# Nanobody mutations against a SnoaL-like domain-containing protein

The target, a SnoaL-like domain-containing protein: MAFDPVEEIKRFHGAINALDFDMIEDYFADDATYVSNGVGSLSGRAEIMVAFRKYFDDYPDQTAINTLVEKVSPHAGRAVWSVRATHSKTGKPLVREGEETITFNEDGRVTHVEVTDYREF

The starting nanobody, numbered sequentially along its chain: EVQLVESGGGLVQPGGSLRLSCTTSTSLSSFEVLGWYRQAPGKQRELVASITIRGRTYYADSMKGRFTISRDNARNTVFLEMNNLTTEDTAVYYCNAKEIDENGNGTRYWGQGTQVTVSS

The two are predicted to dock like this:
């Protein structure tokens, strides 16, 4: 069966939108890396999941929409998205637009995510 | 059309308990996340609790140990059991459902709310 990175990104983002942390964790390879301008570099599934849980404790109502998901290579894709959320303790609104490139291994697990935020509210 | 109808609100004394219900017009299995939010006068809406289609729950820190979210798929109903209520829990409570489409995008649906008043 041919691997489809576009469909896997949609499923991965769907798990994130659902706050399904068991499914999110299952997506990451053990040695996955996660890079963004805001967070810097995270190395390993455990570190990534700690950061995800912290972020969504602050923004548990975050809702994201993909405006584009496209194939980059047989095992990588690119997503362009927007997010809306409200900080759970301060009530400050968050609106972000950005893009990310997601790379998968042969088992279909995420090995690298690179995020670029275009705009932050 | 997705419709969410909350019930079970009312007046309760401090230390009391209430059980809120939210009935949906479509199967609960259509929603990846169901939740309860609340908004007190002059405050922003805040998440109280949520439950995923797989049964994983989340609670805001101030509600942990006092509130329990649950779902009954057969009755298309999500519940919020609230115990040890204080005046700080006075708010309108809203049911929320999130549908996630085949593109991974989320759409939120809201009920009209049910008033909870905690007063001596």
């Amino acid at each position: 069966m041919a691997f489809d990175p576009v469909e896997e990104i949609k499923r991965f983002h769907g798990a994130i939108n659902a706050l399904d942390f068991d499914m999110i964790e299952d997506y990451f390879a053990d040695d996955a890396t996660y890079v963004s301008n805001g967070v810097g570099s995270l190395s390993g599934r455990a570190e990534i999941m700690v950061a995800f849980r912290k972020y969504f404790d602050d923004y548990p109502d975050q809702t994201a929409i993909n405006t584009l998901v496209e194939k980059v290579s047989p095992h990588a894709g690119r997503a362009v998205w927007s997010v809306r959320a409200t900080h759970s303790k301060t009530g400050k609104p968050l609106v972000r637009e950005g893009e990310e490139t997601i790379t998968f291994n042969e088992d279909g697990r995420v090995t690298h995510v690179e995020v670029t935020d275009y705009r932050e509210f | 059309e997705v419709q969410l109808v909350e019930s079970g609100g009312g007046l309760v004394q401090p230390g009391g308990s209430l059980r809120l219900s939210c009935t949906t017009s479509t199967s609960l299995s259509s929603f990846e996340v169901l939740g309860w939010y609340r908004q007190a006068p002059g405050k922003q809406r805040e998440l109280v609790a949520s439950i995923t289609i797989r049964g994983r729950t989340y609670y805001a820190d101030s509600m942990k140990g006092r509130f329990t979210i649950s779902r009954d798929n057969a009755r298309n109903t999500v519940f919020l059991e609230m115990n040890n209520l204080t005046t700080e829990d006075t708010a309108v409570y809203y049911c929320n459902a999130k549908e996630i489409d085949e593109n991974g995008n989320g759409t939120r649906y809201w009920g009209q709310g049910t008033q909870v008043t905690v007063s001596s």

All structures and effects described here come from computation, not from experiment.

## CDR3 and the target's strand

Mutating the binder's Asn105 to Val yields a design predicted to grip the target far less firmly than its parent, the starting nanobody. In CDR3, Asn105 rests against target Ile65 and hydrogen-bonds to the backbone of target Asn66. Valine cannot make that side-chain bond, which may explain why the variant finds no reliable pose.

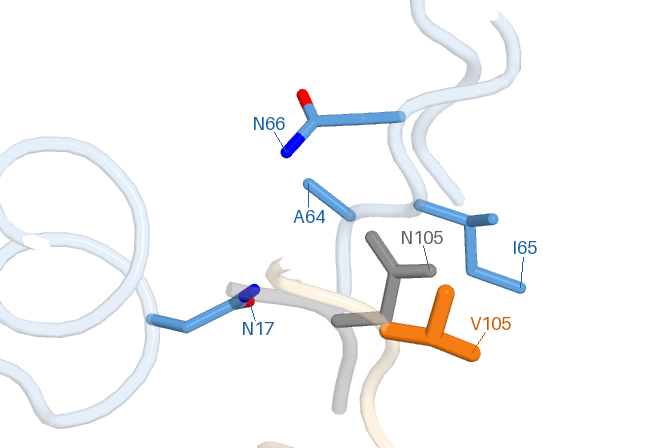
Asn105 to Val, laid onto the parent's pose near target Ile65 and Asn66, with the old side chain gray, the new one orange and target residues blue. Throughout, dashed lines are the polar contacts of just the one model drawn; the text goes by what most predictions agree on, which may be fewer bonds.

The predicted effect of Arg108 to Phe, also in CDR3, is roughly neutral. The arginine lies against target Asp61 and hydrogen-bonds to its backbone and to target Thr63, whereas the ring simply packs on Thr63. Binder Tyr58 gains contact with target Phe21, but the bonds from binder Lys98 to target Gln62 and binder Gly106 to target Ala64 disappear. New packing seems to offset lost bonds, and the parent stays.

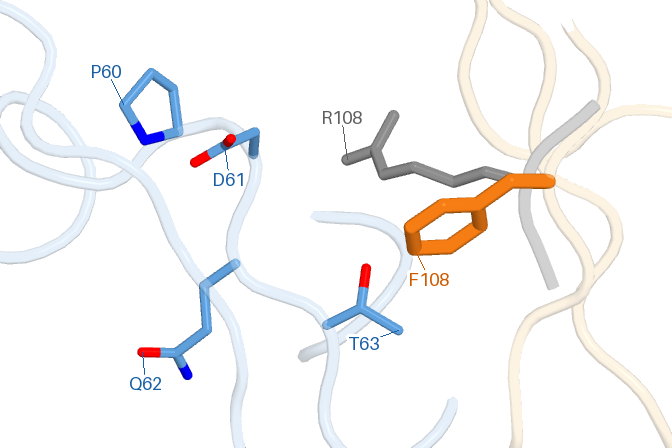
Arg108 to Phe beside target Asp61 and Thr63.

For Thr52 to Asp with Arg108 to Ile, the computed verdict is reduced binding. Thr52, in CDR2, only grazes target Ala18 and Leu19, a nonpolar spot that may suit a charge poorly, and isoleucine gives up the arginine's hydrogen bonds. No dependable pose emerges to tell these effects apart.

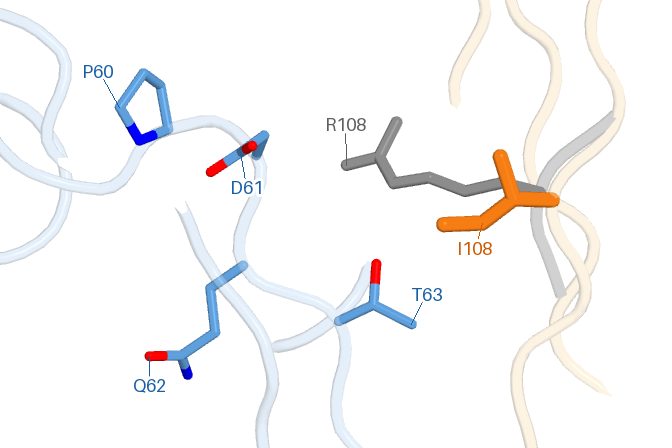
Arg108 to Ile, laid onto the parent's pose near target Asp61 and Thr63.

Combining Val33 to Ile, Gly106 to Pro and Arg108 to Leu gives a binder expected to hold less firmly than the parent. Val33, in CDR1, sits against target Ala18, where a larger side chain may not fit. Proline lacks the amide hydrogen that glycine can offer in its backbone pairing with target Ala64, and leucine cannot bond as arginine does. The pose is uncertain, and no single mutation can be blamed.

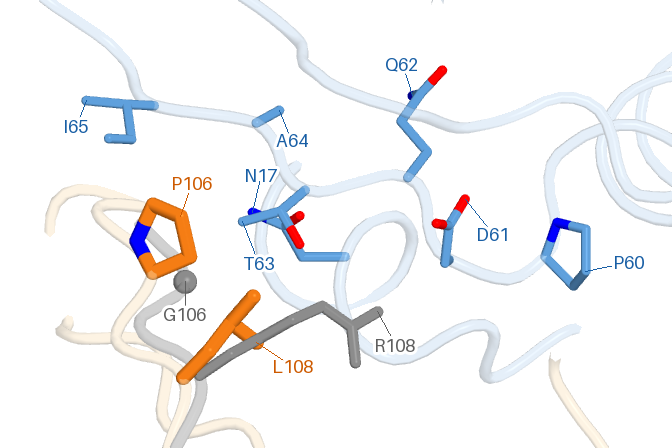
Arg108 to Leu and Gly106 to Pro, laid onto the parent's pose along target Asp61 to Ile65.

Together, Thr52 to Asn, Asn103 to Trp and Asn105 to Leu are predicted to be strongly affinity-reducing. Position 52 has little contact to lose, but in CDR3 the side chain of Asn103 hydrogen-bonds to target Lys10, and that of Asn105 to the target's Asn66 backbone. Bulky hydrophobic replacements plausibly disrupt this polar arrangement, though the model settles on no convincing pose.

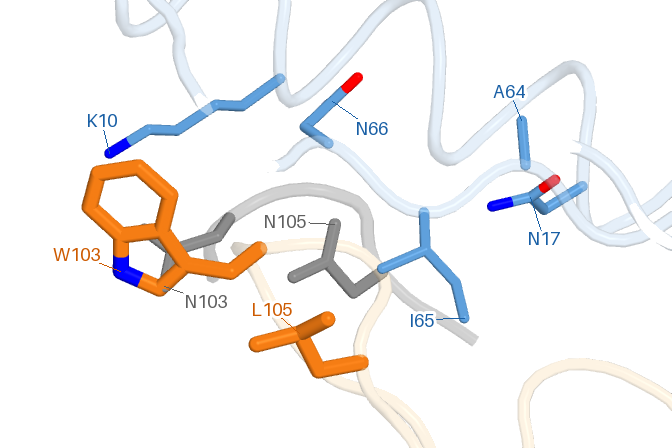
Asn105 to Leu and Asn103 to Trp near target Lys10, Ile65 and Asn66.

## CDR1 and CDR3 around the target's Asn17 and Ala18

The modelled verdict on Glu32 to Asn with Lys98 to Leu is improved binding. In CDR1, Glu32 leans on target Ala18, while the asparagine makes no lasting contact. In CDR3, Lys98 hydrogen-bonds to the backbones of target Asn17 and Gln62, while leucine merely brushes Asn17 and Ala18. These contacts do not explain the gain, although shedding a negative charge near an acidic surface might help. The double mutant becomes the parent.

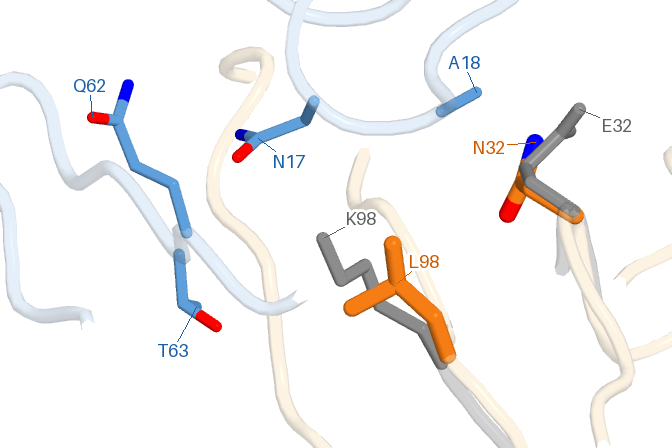
Lys98 to Leu and Glu32 to Asn near target Asn17, Ala18 and Gln62.

Making Leu98 to Arg, Ile100 to Val and Gly106 to Pro yields a binder predicted to grip more firmly than this new parent. Arg98 restores the hydrogen bonds to the target's Asn17 and Gln62 backbones and rests on its Thr63. Val100 covers target Gly14, Asn17 and Ala18, as isoleucine did. Pro106 trades the backbone bond with target Ala64 for packing against target Asn17, Thr63 and Ile65, and may also stiffen the loop.

Elsewhere, binder Asn32, Arg54 and Tyr58 gain packing on target Ala18, Asp20 and Pro60, respectively. Binder Gln44 leaves target Gly91, Tyr58 loses a bond to target Asp57, and Arg108 eases off target Asp61. The credit cannot be divided among the three mutations, and all are carried forward.

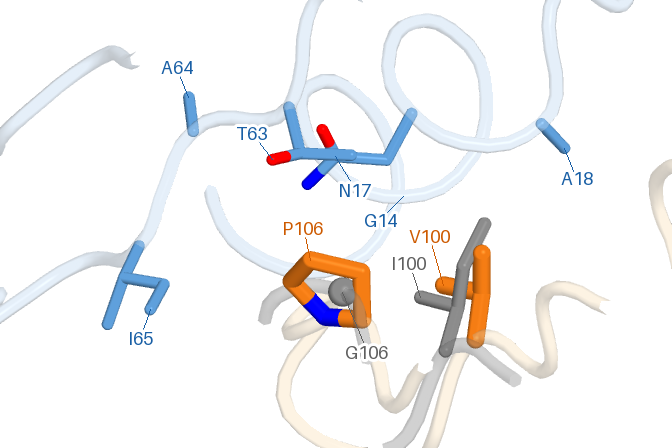
Gly106 to Pro and Ile100 to Val against target Gly14, Asn17, Ala18, Thr63 and Ile65.

Val33 to Ile, now alone, is computed to be strongly affinity-reducing. Valine packs on target Ala18, but the variant adopts a different pose, with isoleucine against target Asp22 and Met23. The original site appears too tight for even one more carbon, and the parent keeps valine.

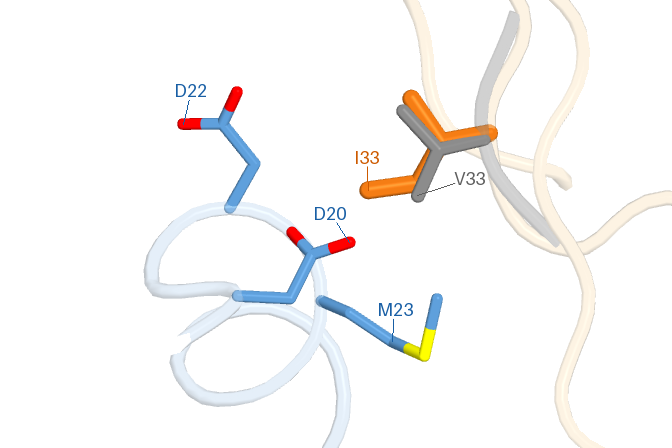
Val33 to Ile near target Asp20, Asp22 and Met23, with the parent laid onto the new pose.

## CDR2, CDR3 and the target's acidic loops

For Arg56 to Phe with Arg98 to Asn, the predicted verdict is much weaker binding. In CDR2, Arg56 packs on target Phe21 and forms a salt bridge with target Asp57, despite the like charge of target Arg53 nearby. The pose shifts, leaving Phe56 against target Asp22. Asn98 touches target Ala18 and bonds to its backbone, seemingly too short to span Asn17 and Gln62 as arginine does.

Binder Arg54 loses its salt bridge to target Asp20, and framework Leu47 leaves target Pro60. New contacts, from binder Val33 and Thr52 to target Asp20 and binder Gln44 to target Ser88, apparently do not compensate.

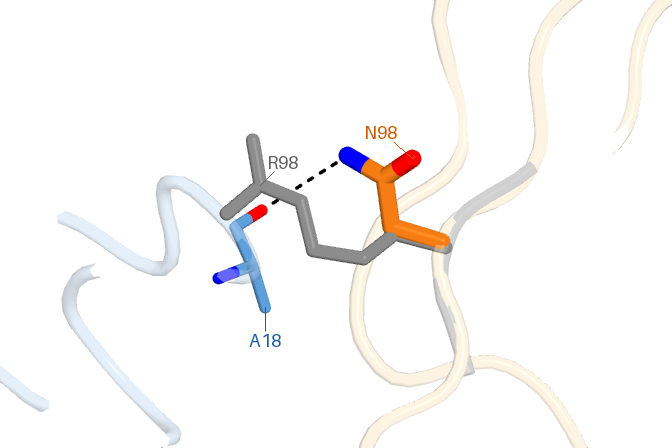
Arg98 to Asn beside target Ala18, with the parent laid onto the new pose.

Arg108 to Leu produces a binder expected to grip far more firmly than the parent. In this background the arginine only skims target Asp61 and Thr63. Leucine packs on Thr63, and binder Arg98 gains a hydrogen bond to the target's Asp61 backbone. A likely reading is that a compact nonpolar side chain suits Thr63 while freeing Arg98 from a competing positive neighbour. The mutation is kept. It was also in an earlier, weaker combination, so a group's result need not describe each member.

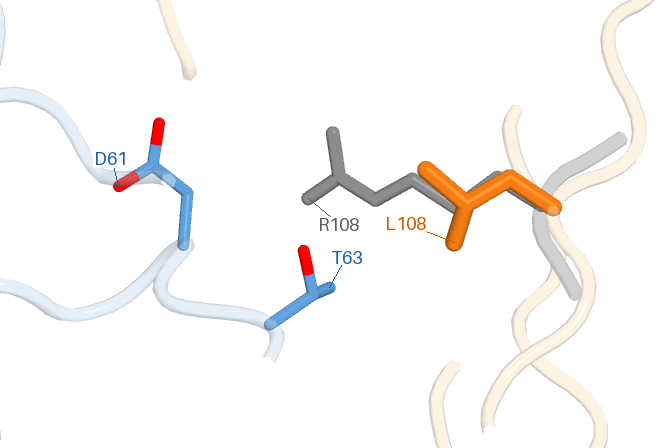
Arg108 to Leu beside target Asp61 and Thr63.

## The CDR3 loop and its neighbours

The pair Asn105 to Gly and Pro106 to Ala is modelled as strongly affinity-reducing. Glycine gives up the packing on target Ile65 and the bond to target Asn66, barely reaching Asn17 and Ala64. Alanine keeps target Asn17 but loses proline's contact with Thr63, Ala64 and Ile65. The pose slides: binder Tyr37 and Gln44 meet target Pro60 and Gly91, while binder Asn32 and Arg54 leave target Ala18 and Asp20. A smaller, more flexible loop probably anchors less well.

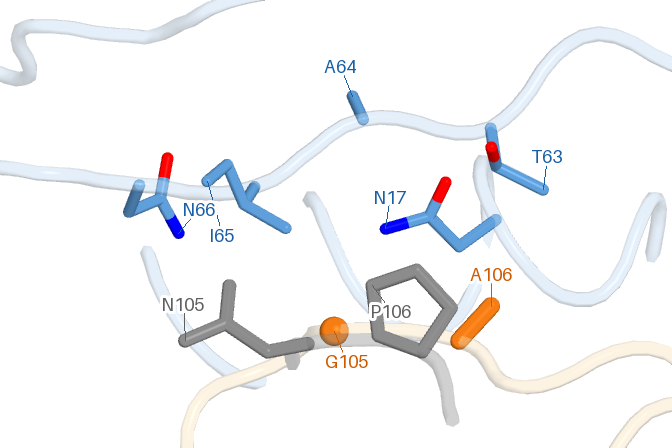
Pro106 to Ala and Asn105 to Gly near target Asn17 and Thr63 to Asn66.

The computed verdict on Asn32 to Tyr, Arg98 to Gln and Gly104 to Gln is sharply reduced binding. Tyrosine adds bulk where Asn32 meets target Ala18, and glutamine lacks the reach and charge with which Arg98 engages the target's backbone. Gly104, whose backbone bonds to target Asn17, may have no room for a side chain. Without a trustworthy pose, any of these could be responsible.

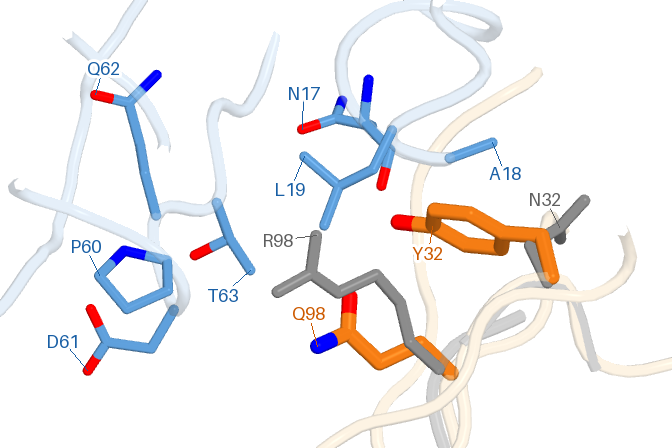
Arg98 to Gln and Asn32 to Tyr, laid onto the parent's pose near target Asn17, Ala18, Asp61 and Gln62.

Asn103 to Ser yields a binder predicted to grip about as firmly as the parent. Serine loses the packing and hydrogen bond with target Lys10 but keeps the bond from its own backbone to target Asn66. The Lys10 contact therefore seems dispensable. With no clear gain, Asn103 stays.

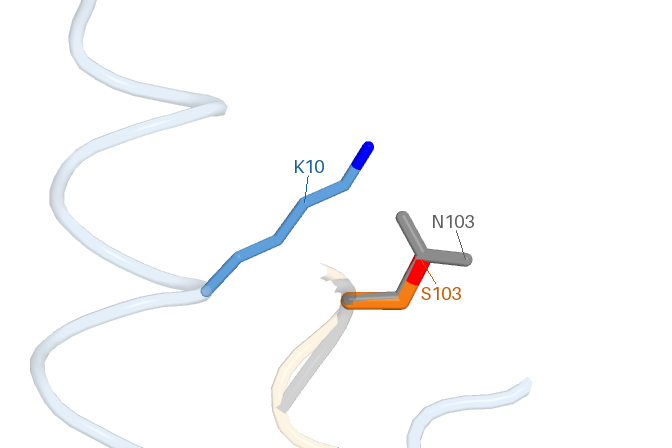
Asn103 to Ser beside target Lys10.

The set Tyr58 to Phe, Val100 to Tyr and Asn105 to Val is expected to lower affinity greatly. Phenylalanine retains the CDR2 ring that rests on target Pro60, but tyrosine may be too large for valine's place against target Gly14, Asn17 and Ala18. No credible pose is found. Val105 was already costly alone, so the other two mutations cannot be judged here.

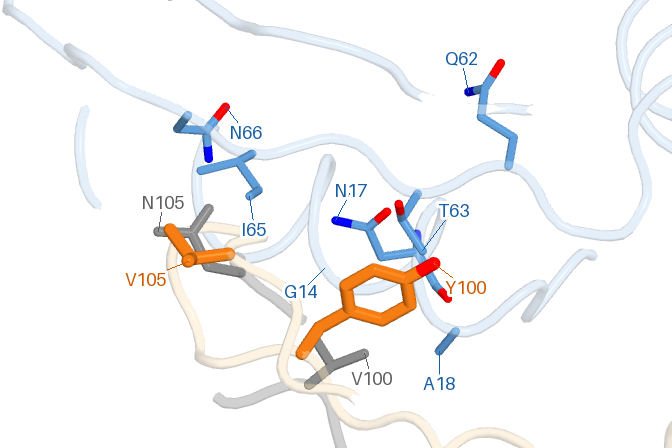
Val100 to Tyr and Asn105 to Val, laid onto the parent's pose near target Gly14, Asn17, Ala18 and Ile65.

For Arg56 to Pro with Gly104 to Leu, the predicted verdict is greatly reduced binding. Proline removes the long side chain lying on target Phe21 and constrains CDR2. Leucine may crowd the turn where Gly104 bonds to target Asn17. The pose is too uncertain to confirm either explanation.

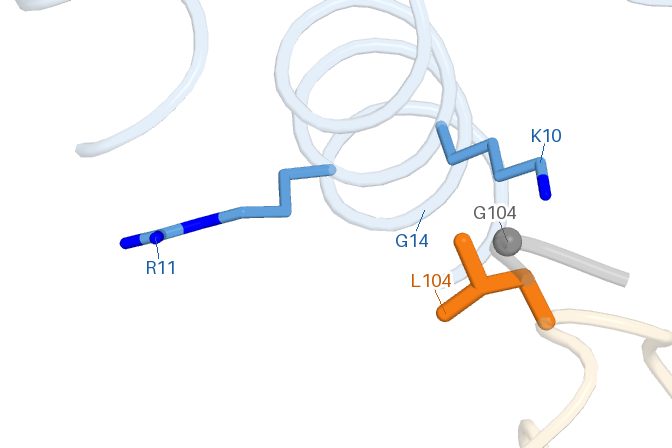
Gly104 to Leu near target Lys10, Arg11 and Gly14.

Mutating Arg56 to Leu, Tyr58 to Asn and Arg98 to Leu gives a binder modelled to hold far less firmly than the parent, with no well-defined pose. The parent's contacts at stake are with target Phe21, Pro60 and the backbones of Asn17, Asp61 and Gln62. Leu98 belonged to an earlier improvement, so the loss may reflect the CDR2 mutations or the changed background.

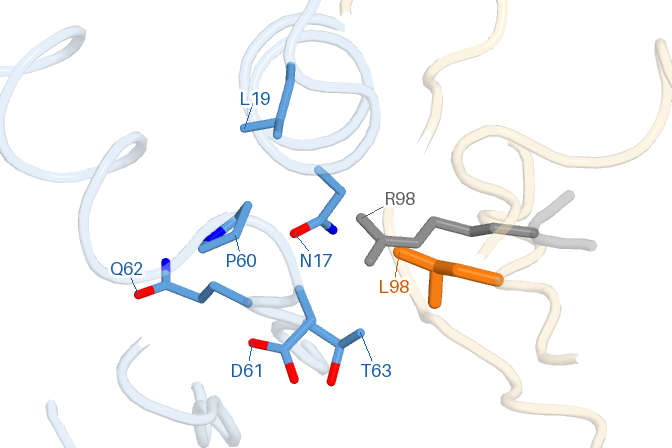
Arg98 to Leu near target Asn17, Asp61 and Gln62.

## The interface as a whole

The best design carries Asn32, Arg98, Val100, Pro106 and Leu108. It has a confidently modelled interface and is predicted to bind far better than the starting nanobody.

Its sequence: EVQLVESGGGLVQPGGSLRLSCTTSTSLSSFNVLGWYRQAPGKQRELVASITIRGRTYYADSMKGRFTISRDNARNTVFLEMNNLTTEDTAVYYCNAREVDENGNPTLYWGQGTQVTVSS

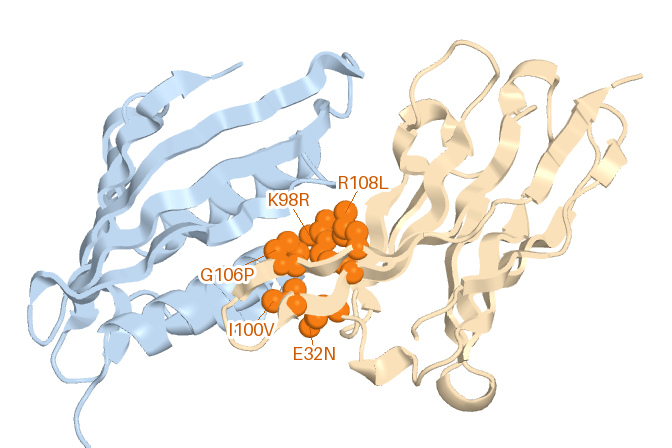
The final complex, with the target pale blue, the binder pale orange and side chains that differ from the start as orange spheres.

The predictions favor a CDR3 that fits closely between the target's Gly14 to Ala18 helix and its Thr63 to Asn66 strand. They favor Asn105 for bonding to the strand's backbone and Leu108 for packing on target Thr63, the mutation with the clearest individual gain. Arg98 reaching the target's backbone, a compact Val100 and Pro106 against the strand are favored as a group. Position 103 accepts either asparagine or serine.

Around that core, the models favor a small Val33 on target Ala18. The best design also keeps binder Arg54 paired with target Asp20, Arg56 on target Phe21, and Leu47 and Tyr58 on target Pro60. The binder's own Asp61, in the framework, forms a salt bridge with target Lys89.

The clearest things to avoid are enlarging Val33 and replacing the amide of Asn105. Bulk at positions 100 and 104 and loss of Arg56 also look unfavorable, though they were tried only alongside other mutations.